Q: The target is a Veg family protein from Bacillota.

Target sequence: MRKAKLQLEAVKAALEKMRGEYVVMNINRGRNKFERAEGVLTDLYPSIFTVVSDGKVTSYSYNDILSRNIRFCAKK

Starting binder: QEINFLIFFLFKGDKKDAEYFWNTFLKQYMPDSQKESYLNFMKELKKEYKKFKSDDEIFEYMKEFFKKQGKGDALEIVLEFFEGIRLLQ

Here is the predicted structure of the unmutated complex.
Amino acid sequence: MRKAKLQLEAVKAALEKMRGEYVVMNINRGRNKFERAEGVLTDLYPSIFTVVSDGKVTSYSYNDILSRNIRFCAKK
Amino acid sequence: QEINFLIFFLFKGDKKDAEYFWNTFLKQYMPDSQKESYLNFMKELKKEYKKFKSDDEIFEYMKEFFKKQGKGDALEIVLEFFEGIRLLQ
Repeated sequence: MRKAKLQLEAVKAALEKMRGEYVVMNINRGRNKFERAEGVLTDLYPSIFTVVSDGKVTSYSYNDILSRNIRFCAKK
Repeated sequence: QEINFLIFFLFKGDKKDAEYFWNTFLKQYMPDSQKESYLNFMKELKKEYKKFKSDDEIFEYMKEFFKKQGKGDALEIVLEFFEGIRLLQ
């Protein structure tokens, strides 16, 4: 069974539902270094998605969600 | 906080969320005959969600719900879907 493929498709479906929303992410850069990133979730590509903040576009890999290096903070 | 995140995405006031995930994702992996069981689970979960304290309790509820119905294949697919959603948090 290809659990990673199924989970990747579930992540993409959830992100598609969040498209256009303001999101907050906590990003693990390794060795307990965490970076906060936020902005509007704009585009979903086959391997990456984009977030726009102050006119700047940053791309992120879905694989970083699967490895838990990117974690979304719930609003509210 | 995990329970709030999962609930926020699955039940933020729109019954269409369960049908959205069926149409965009789950129907590719589940026979049409299992759609009703999935939708009934989501409806019951929406009624009961406030009594759960964590995502783990939701997964145990899901296992019990589908075990009573003899829907092992449906459990596996819905479980993997929820595990995927959980990875966002």

Every structure and outcome here is a computed prediction, with no binding measurements behind it.

In the binder, D17 forms a salt bridge with target K17, and Y29 rests against target L6. What does D17A/Y29N do?

A: It ranks far lower, with no reliable binding pose. Losing the charge pair, the aromatic cover over L6, or both could be responsible.

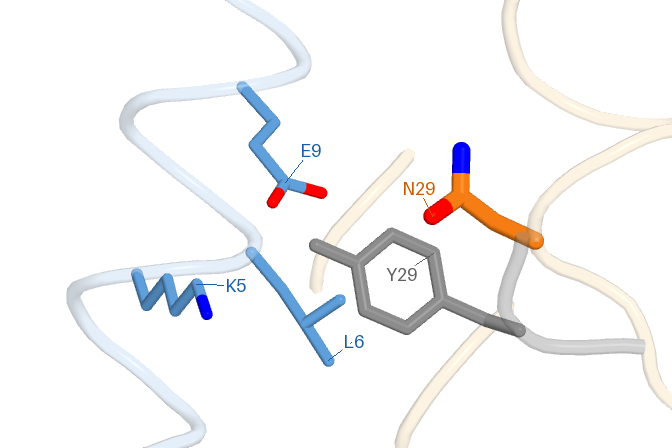
Y29N beside target K5, L6 and E9, with the old side chain gray, the new one orange and target residues blue. In every panel, a dashed line is a polar contact in that particular model; the discussion ignores those that don't recur across predictions.

Q: Binder F5 lies against target F72, C73 and A74. What if F5H is paired with D17N, at the salt bridge?

A: The ranking is essentially unchanged, so the parent sequence stays. H5 touches only A74, N17 hydrogen-bonds to target K17, and binder Y20 gains a hydrogen bond to target A13's backbone. A neutral partner for K17 seems adequate here.

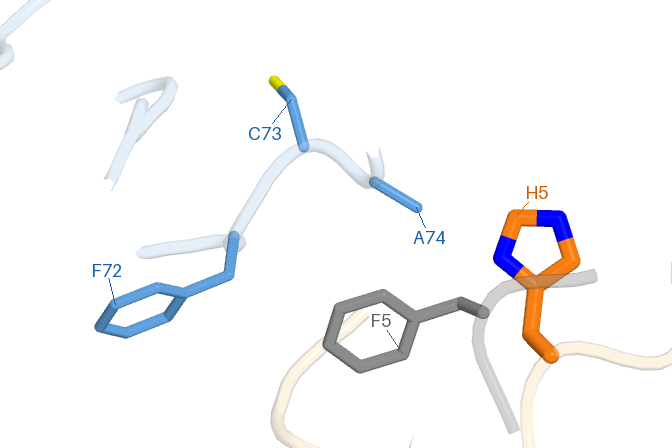
F5H with target F72, C73 and A74.

Q: Binder Y20 touches target K17, while E80 contacts target K3 and L6 and hydrogen-bonds to Q7. How does Y20E/E80R fare?

A: Much lower, and its placement is uncertain. Arginine may be repelled by the target's positively charged N-terminal end, though the lost tyrosine ring could also matter.

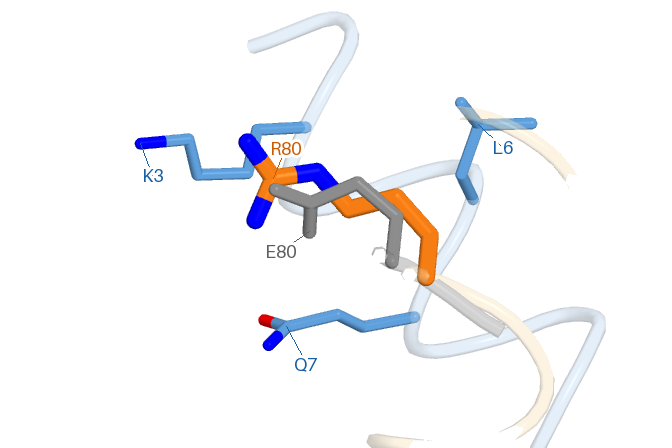
E80R near target K3, L6 and Q7.

Q: And I3L/F25I? Binder I3 has no stable target contact; F25 covers target L6, E9 and A10.

A: This mutant ranks far higher and becomes the parent sequence. L3 still lacks steady contact, I25 meets target E9, A10 and A13, and binder I85 now reaches A10. A smaller hydrophobic side chain may let the helices settle closer, although neither substitution is tested alone.

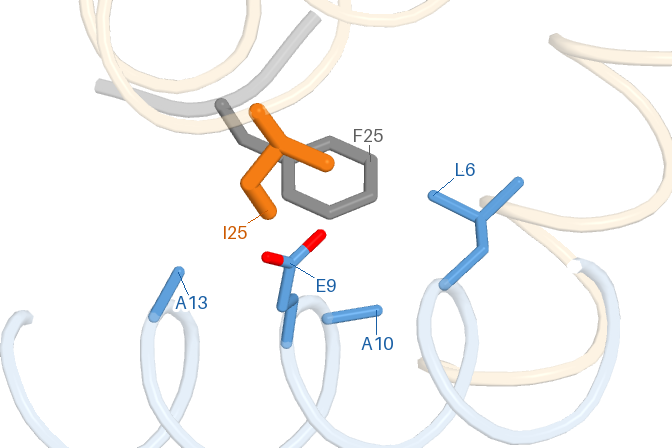
F25I against target L6, E9, A10 and A13.

Q: Binder F81 sits on target A10, and R86 has a backbone hydrogen bond with target R68. What comes of F81I/R86Y?

A: A steep drop in rank. The pose shifts, putting I81 against L6 and Y86 against R68. Binder F5 and F8 gain hydrophobic contacts, but E80 loses target L6 and Q7, and Y29 loses a hydrogen bond to target E9. Isoleucine may fill the space over A10 poorly.

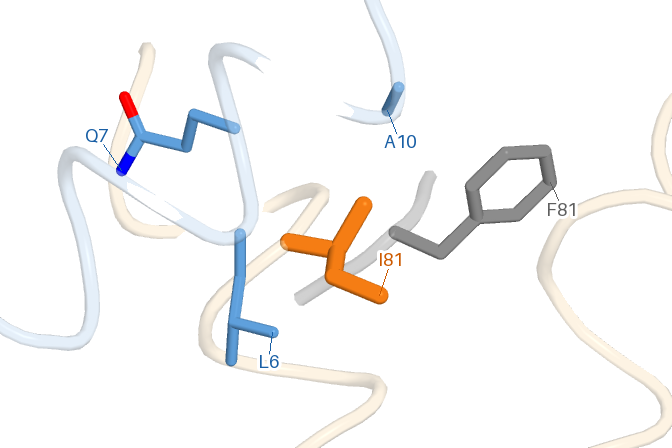
F81I with target L6, Q7 and A10.

Q: What about F21Y/I85V, where binder F21 touches target A13 and K17, and I85 touches A10?

A: It ranks far below the parent sequence, without a dependable pose. An added hydroxyl or a shortened side chain might disturb the close fit along the target's helix.

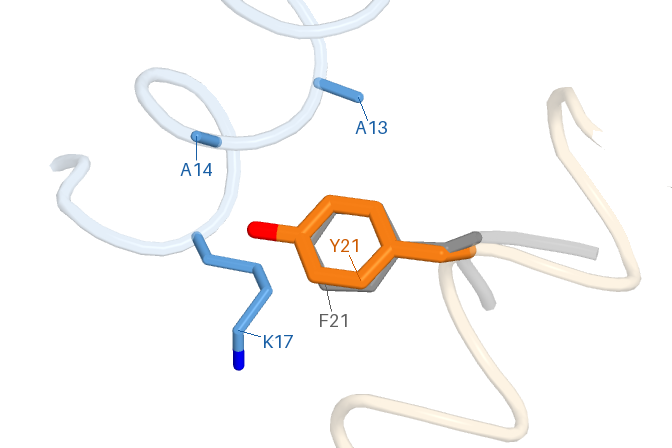
F21Y near target A13, A14 and K17.

Q: Binder Y20 now lies along target A13 and K17, and E80 still meets K3, L6 and Q7. Where does Y20I/E80N land?

A: Much lower. I20 makes no lasting target contact, and N80 keeps only K3. Both replacements are shorter and probably lack the necessary reach.

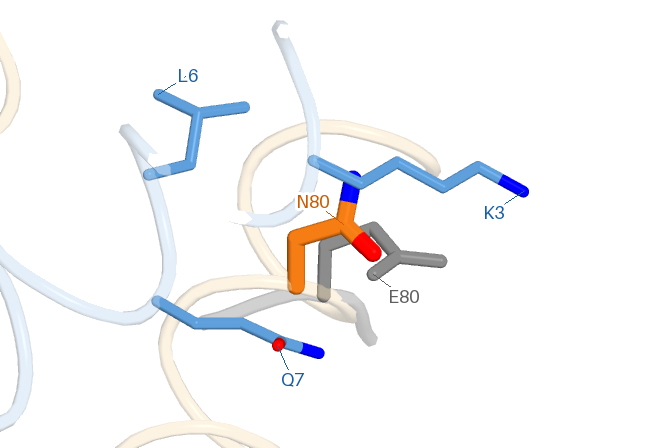
E80N beside target K3, L6 and Q7.

Q: E80Y/L87E alters that same glutamate along with binder L87, which touches target Q7, L66 and R68 and has a backbone hydrogen bond with R68. What happens?

A: The rank falls sharply, and no clear pose emerges. Glutamate plausibly suits the hydrophobic L66 badly, while tyrosine removes a negative charge near target K3.

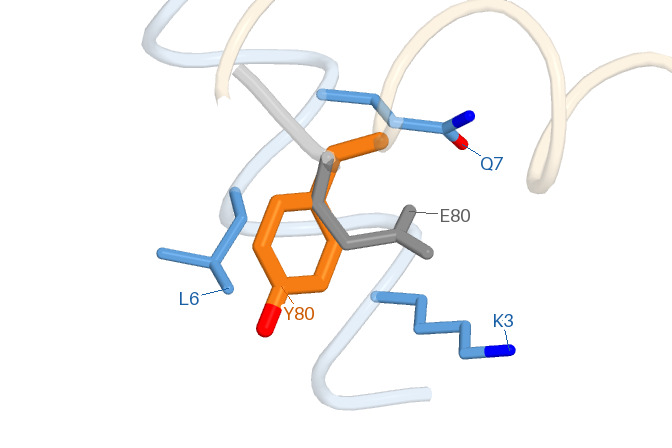
E80Y among target K3, L6 and Q7.

Q: Binder I25 contacts target E9, A10 and A13, with F81 also on A10. How does I25N/F81D compare?

A: It ranks far lower and cannot be placed reliably. Burying polar groups against alanines is probably costly, since methyl groups cannot replace their hydrogen bonds to water.

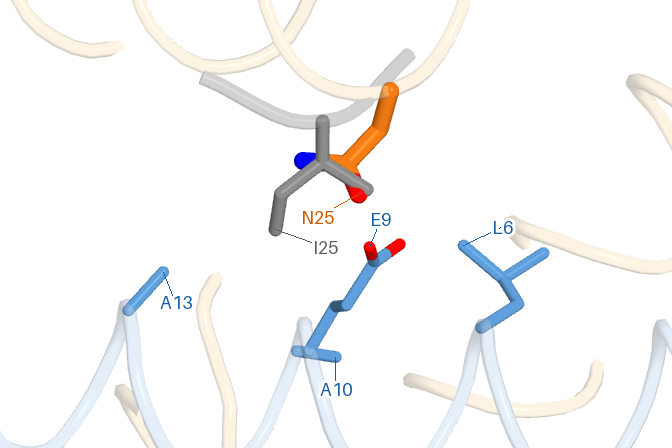
I25N laid onto the parent sequence's pose, with target L6, E9, A10 and A13.

Q: Suppose both rings gain hydroxyls in F21Y/F81Y, with binder F21 starting on target A13 and K17, and F81 on A10?

A: That ranks lower. Y21 keeps its partners and Y81 touches L6 and A10, but binder Y20 loses target K17. The hydroxyls may fit this largely nonpolar patch poorly. Since Y21 allows a pose here, I85V probably contributes to the larger drop of F21Y/I85V.

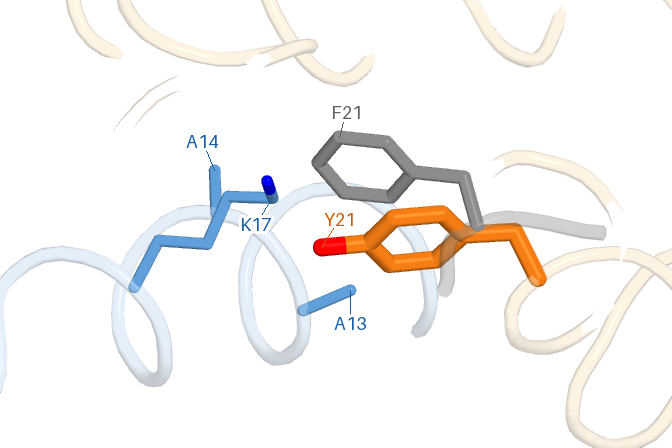
F21Y alongside target A13, A14 and K17.

Q: Binder E2 and N4 sit in the N-terminal loop without steady target contact. What does E2Q/N4P give?

A: A higher rank, and both substitutions enter the parent sequence. Neither new residue engages the target, but binder L10 gains a backbone hydrogen bond with target K17, and K12 reaches target E21. Proline might steady the start of the first helix, so the effect seems indirect.

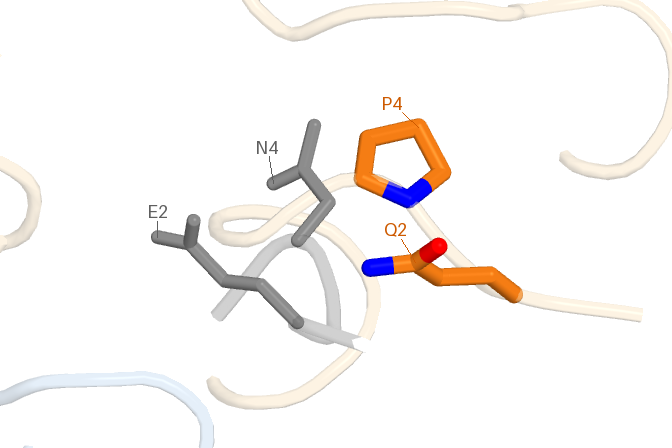
E2Q/N4P, with the old binder laid onto the new pose and no target residue close enough to draw.

Q: Binder Q1 has no regular target partner, and F81 now covers target L6 and A10. How does Q1H/F81Y do?

A: It comes out far lower. H1 stays unengaged and Y81 retains only A10, while binder F9 loses target M18 and K12 loses its packing against E21. The hydroxyl may nudge the binder out of place, though Q1H could contribute.

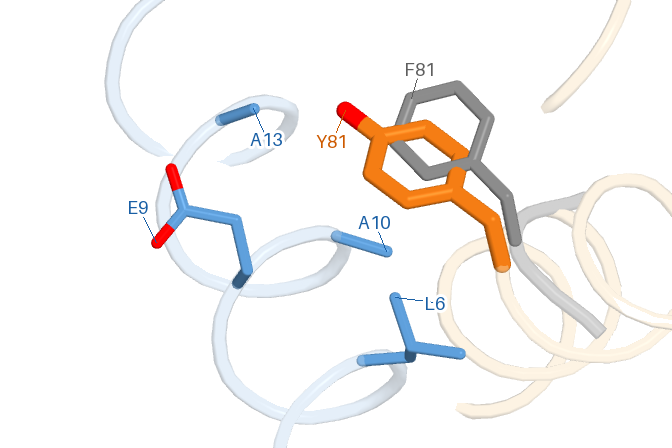
F81Y with target L6, E9, A10 and A13.

Q: What of F81W/R86E, changing that ring over target L6 and A10 and the binder arginine that grazes target R68?

A: This mutant ranks much lower, with no trustworthy pose. Tryptophan may be too bulky for the spot, but the charge reversal cannot be ruled out.

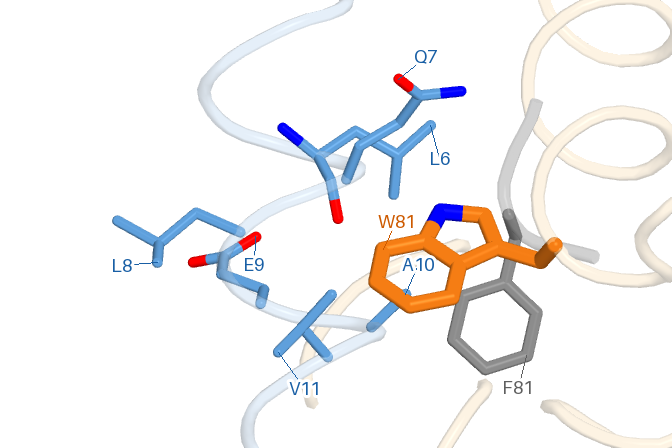
F81W laid onto the parent sequence's pose, with target L6 through V11.

Q: Binder K12 forms a salt bridge with target E21 and a backbone hydrogen bond with K17; I77 lies against target R2. What follows from K12A/I77R?

A: A large fall in rank. A12 only brushes K17, binder L10 loses its hydrogen bond there, and R77 sits close to R2. The missing salt bridge and repulsion between arginines probably both count.

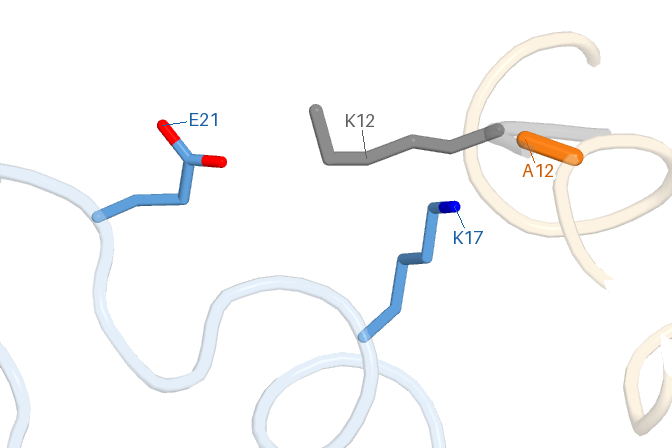
K12A near target K17 and E21.

Q: And K63R/R86M? Binder K63, in the fourth helix, has no consistent target contact, and R86 just skims target R68.

A: It ranks higher and takes over as the parent sequence. R63 remains unengaged, M86 still skims R68, and binder L88 loses target I65. These contacts don't explain the gain, though removing a positive charge near R68 might help.

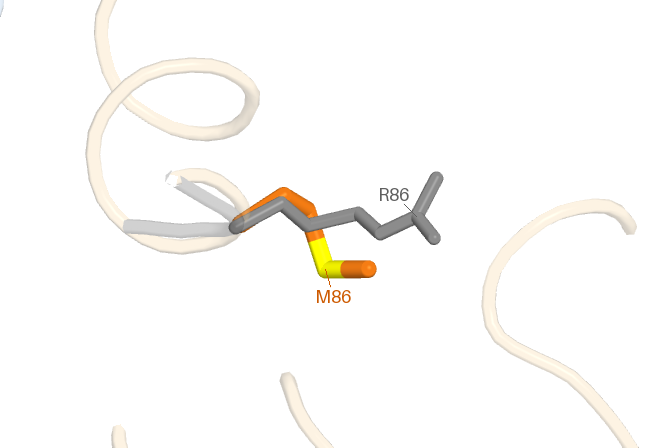
R86M, with no target residue near enough to be drawn.

Q: On this background, with binder Q1 unengaged and F81 on target L6 and A10, how does Q1H/F81Y rank?

A: Far lower again. H1 finds no steady partner, and Y81 trades L6 for E9. Binder L87 gains packing with target R68 but loses Q7, L88 regains I65 but loses its backbone hydrogen bond with F72, and Y29 loses its bond to E9. Tyrosine again seems to disturb the fit, though it is never tested alone.

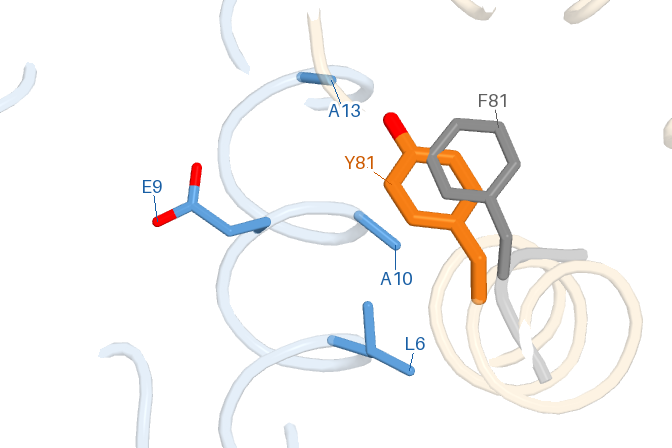
F81Y beside target L6, E9, A10 and A13.

Q: Which design is best overall?

A: The one carrying E2Q/I3L/N4P/F25I/K63R/R86M, which ranks far higher than the start and has a confidently predicted interface.

Final binder: QQLPFLIFFLFKGDKKDAEYFWNTILKQYMPDSQKESYLNFMKELKKEYKKFKSDDEIFEYMREFFKKQGKGDALEIVLEFFEGIMLLQ

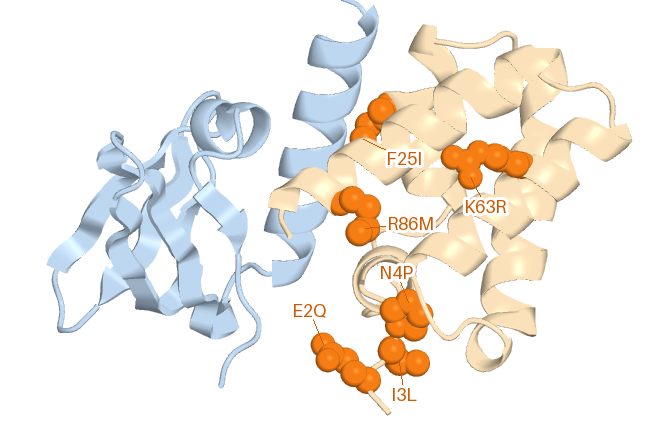
The final complex, with the target pale blue, the binder pale orange and side chains that differ from the start as orange spheres.

Q: What does this target want from a binder?

A: The predictions favor hydrophobic side chains fitted to the target's alanine-rich helix: binder F81 over L6 and A10, F21 on A13, I85 on A14, and a compact I25 beside E9. Binder Y29 covers L6 and hydrogen-bonds to E9, while F9 meets M18. At the binder's C-terminus, L87 contacts target V11 and L66, and L88 lies against L15 and F72, bonding to F72's backbone.

Around that core, they favor complementary charges: binder E76 and E80 at target R2, and binder K12 at target E21.

They disfavor positive charge near target R2 and K3, polar replacements at binder 25 or 87, and shorter side chains at 20 or 85. Every mutant replacing binder F81 or E80 ranks lower, so both look worth keeping. Because substitutions always come in pairs, these preferences for single positions remain inferences.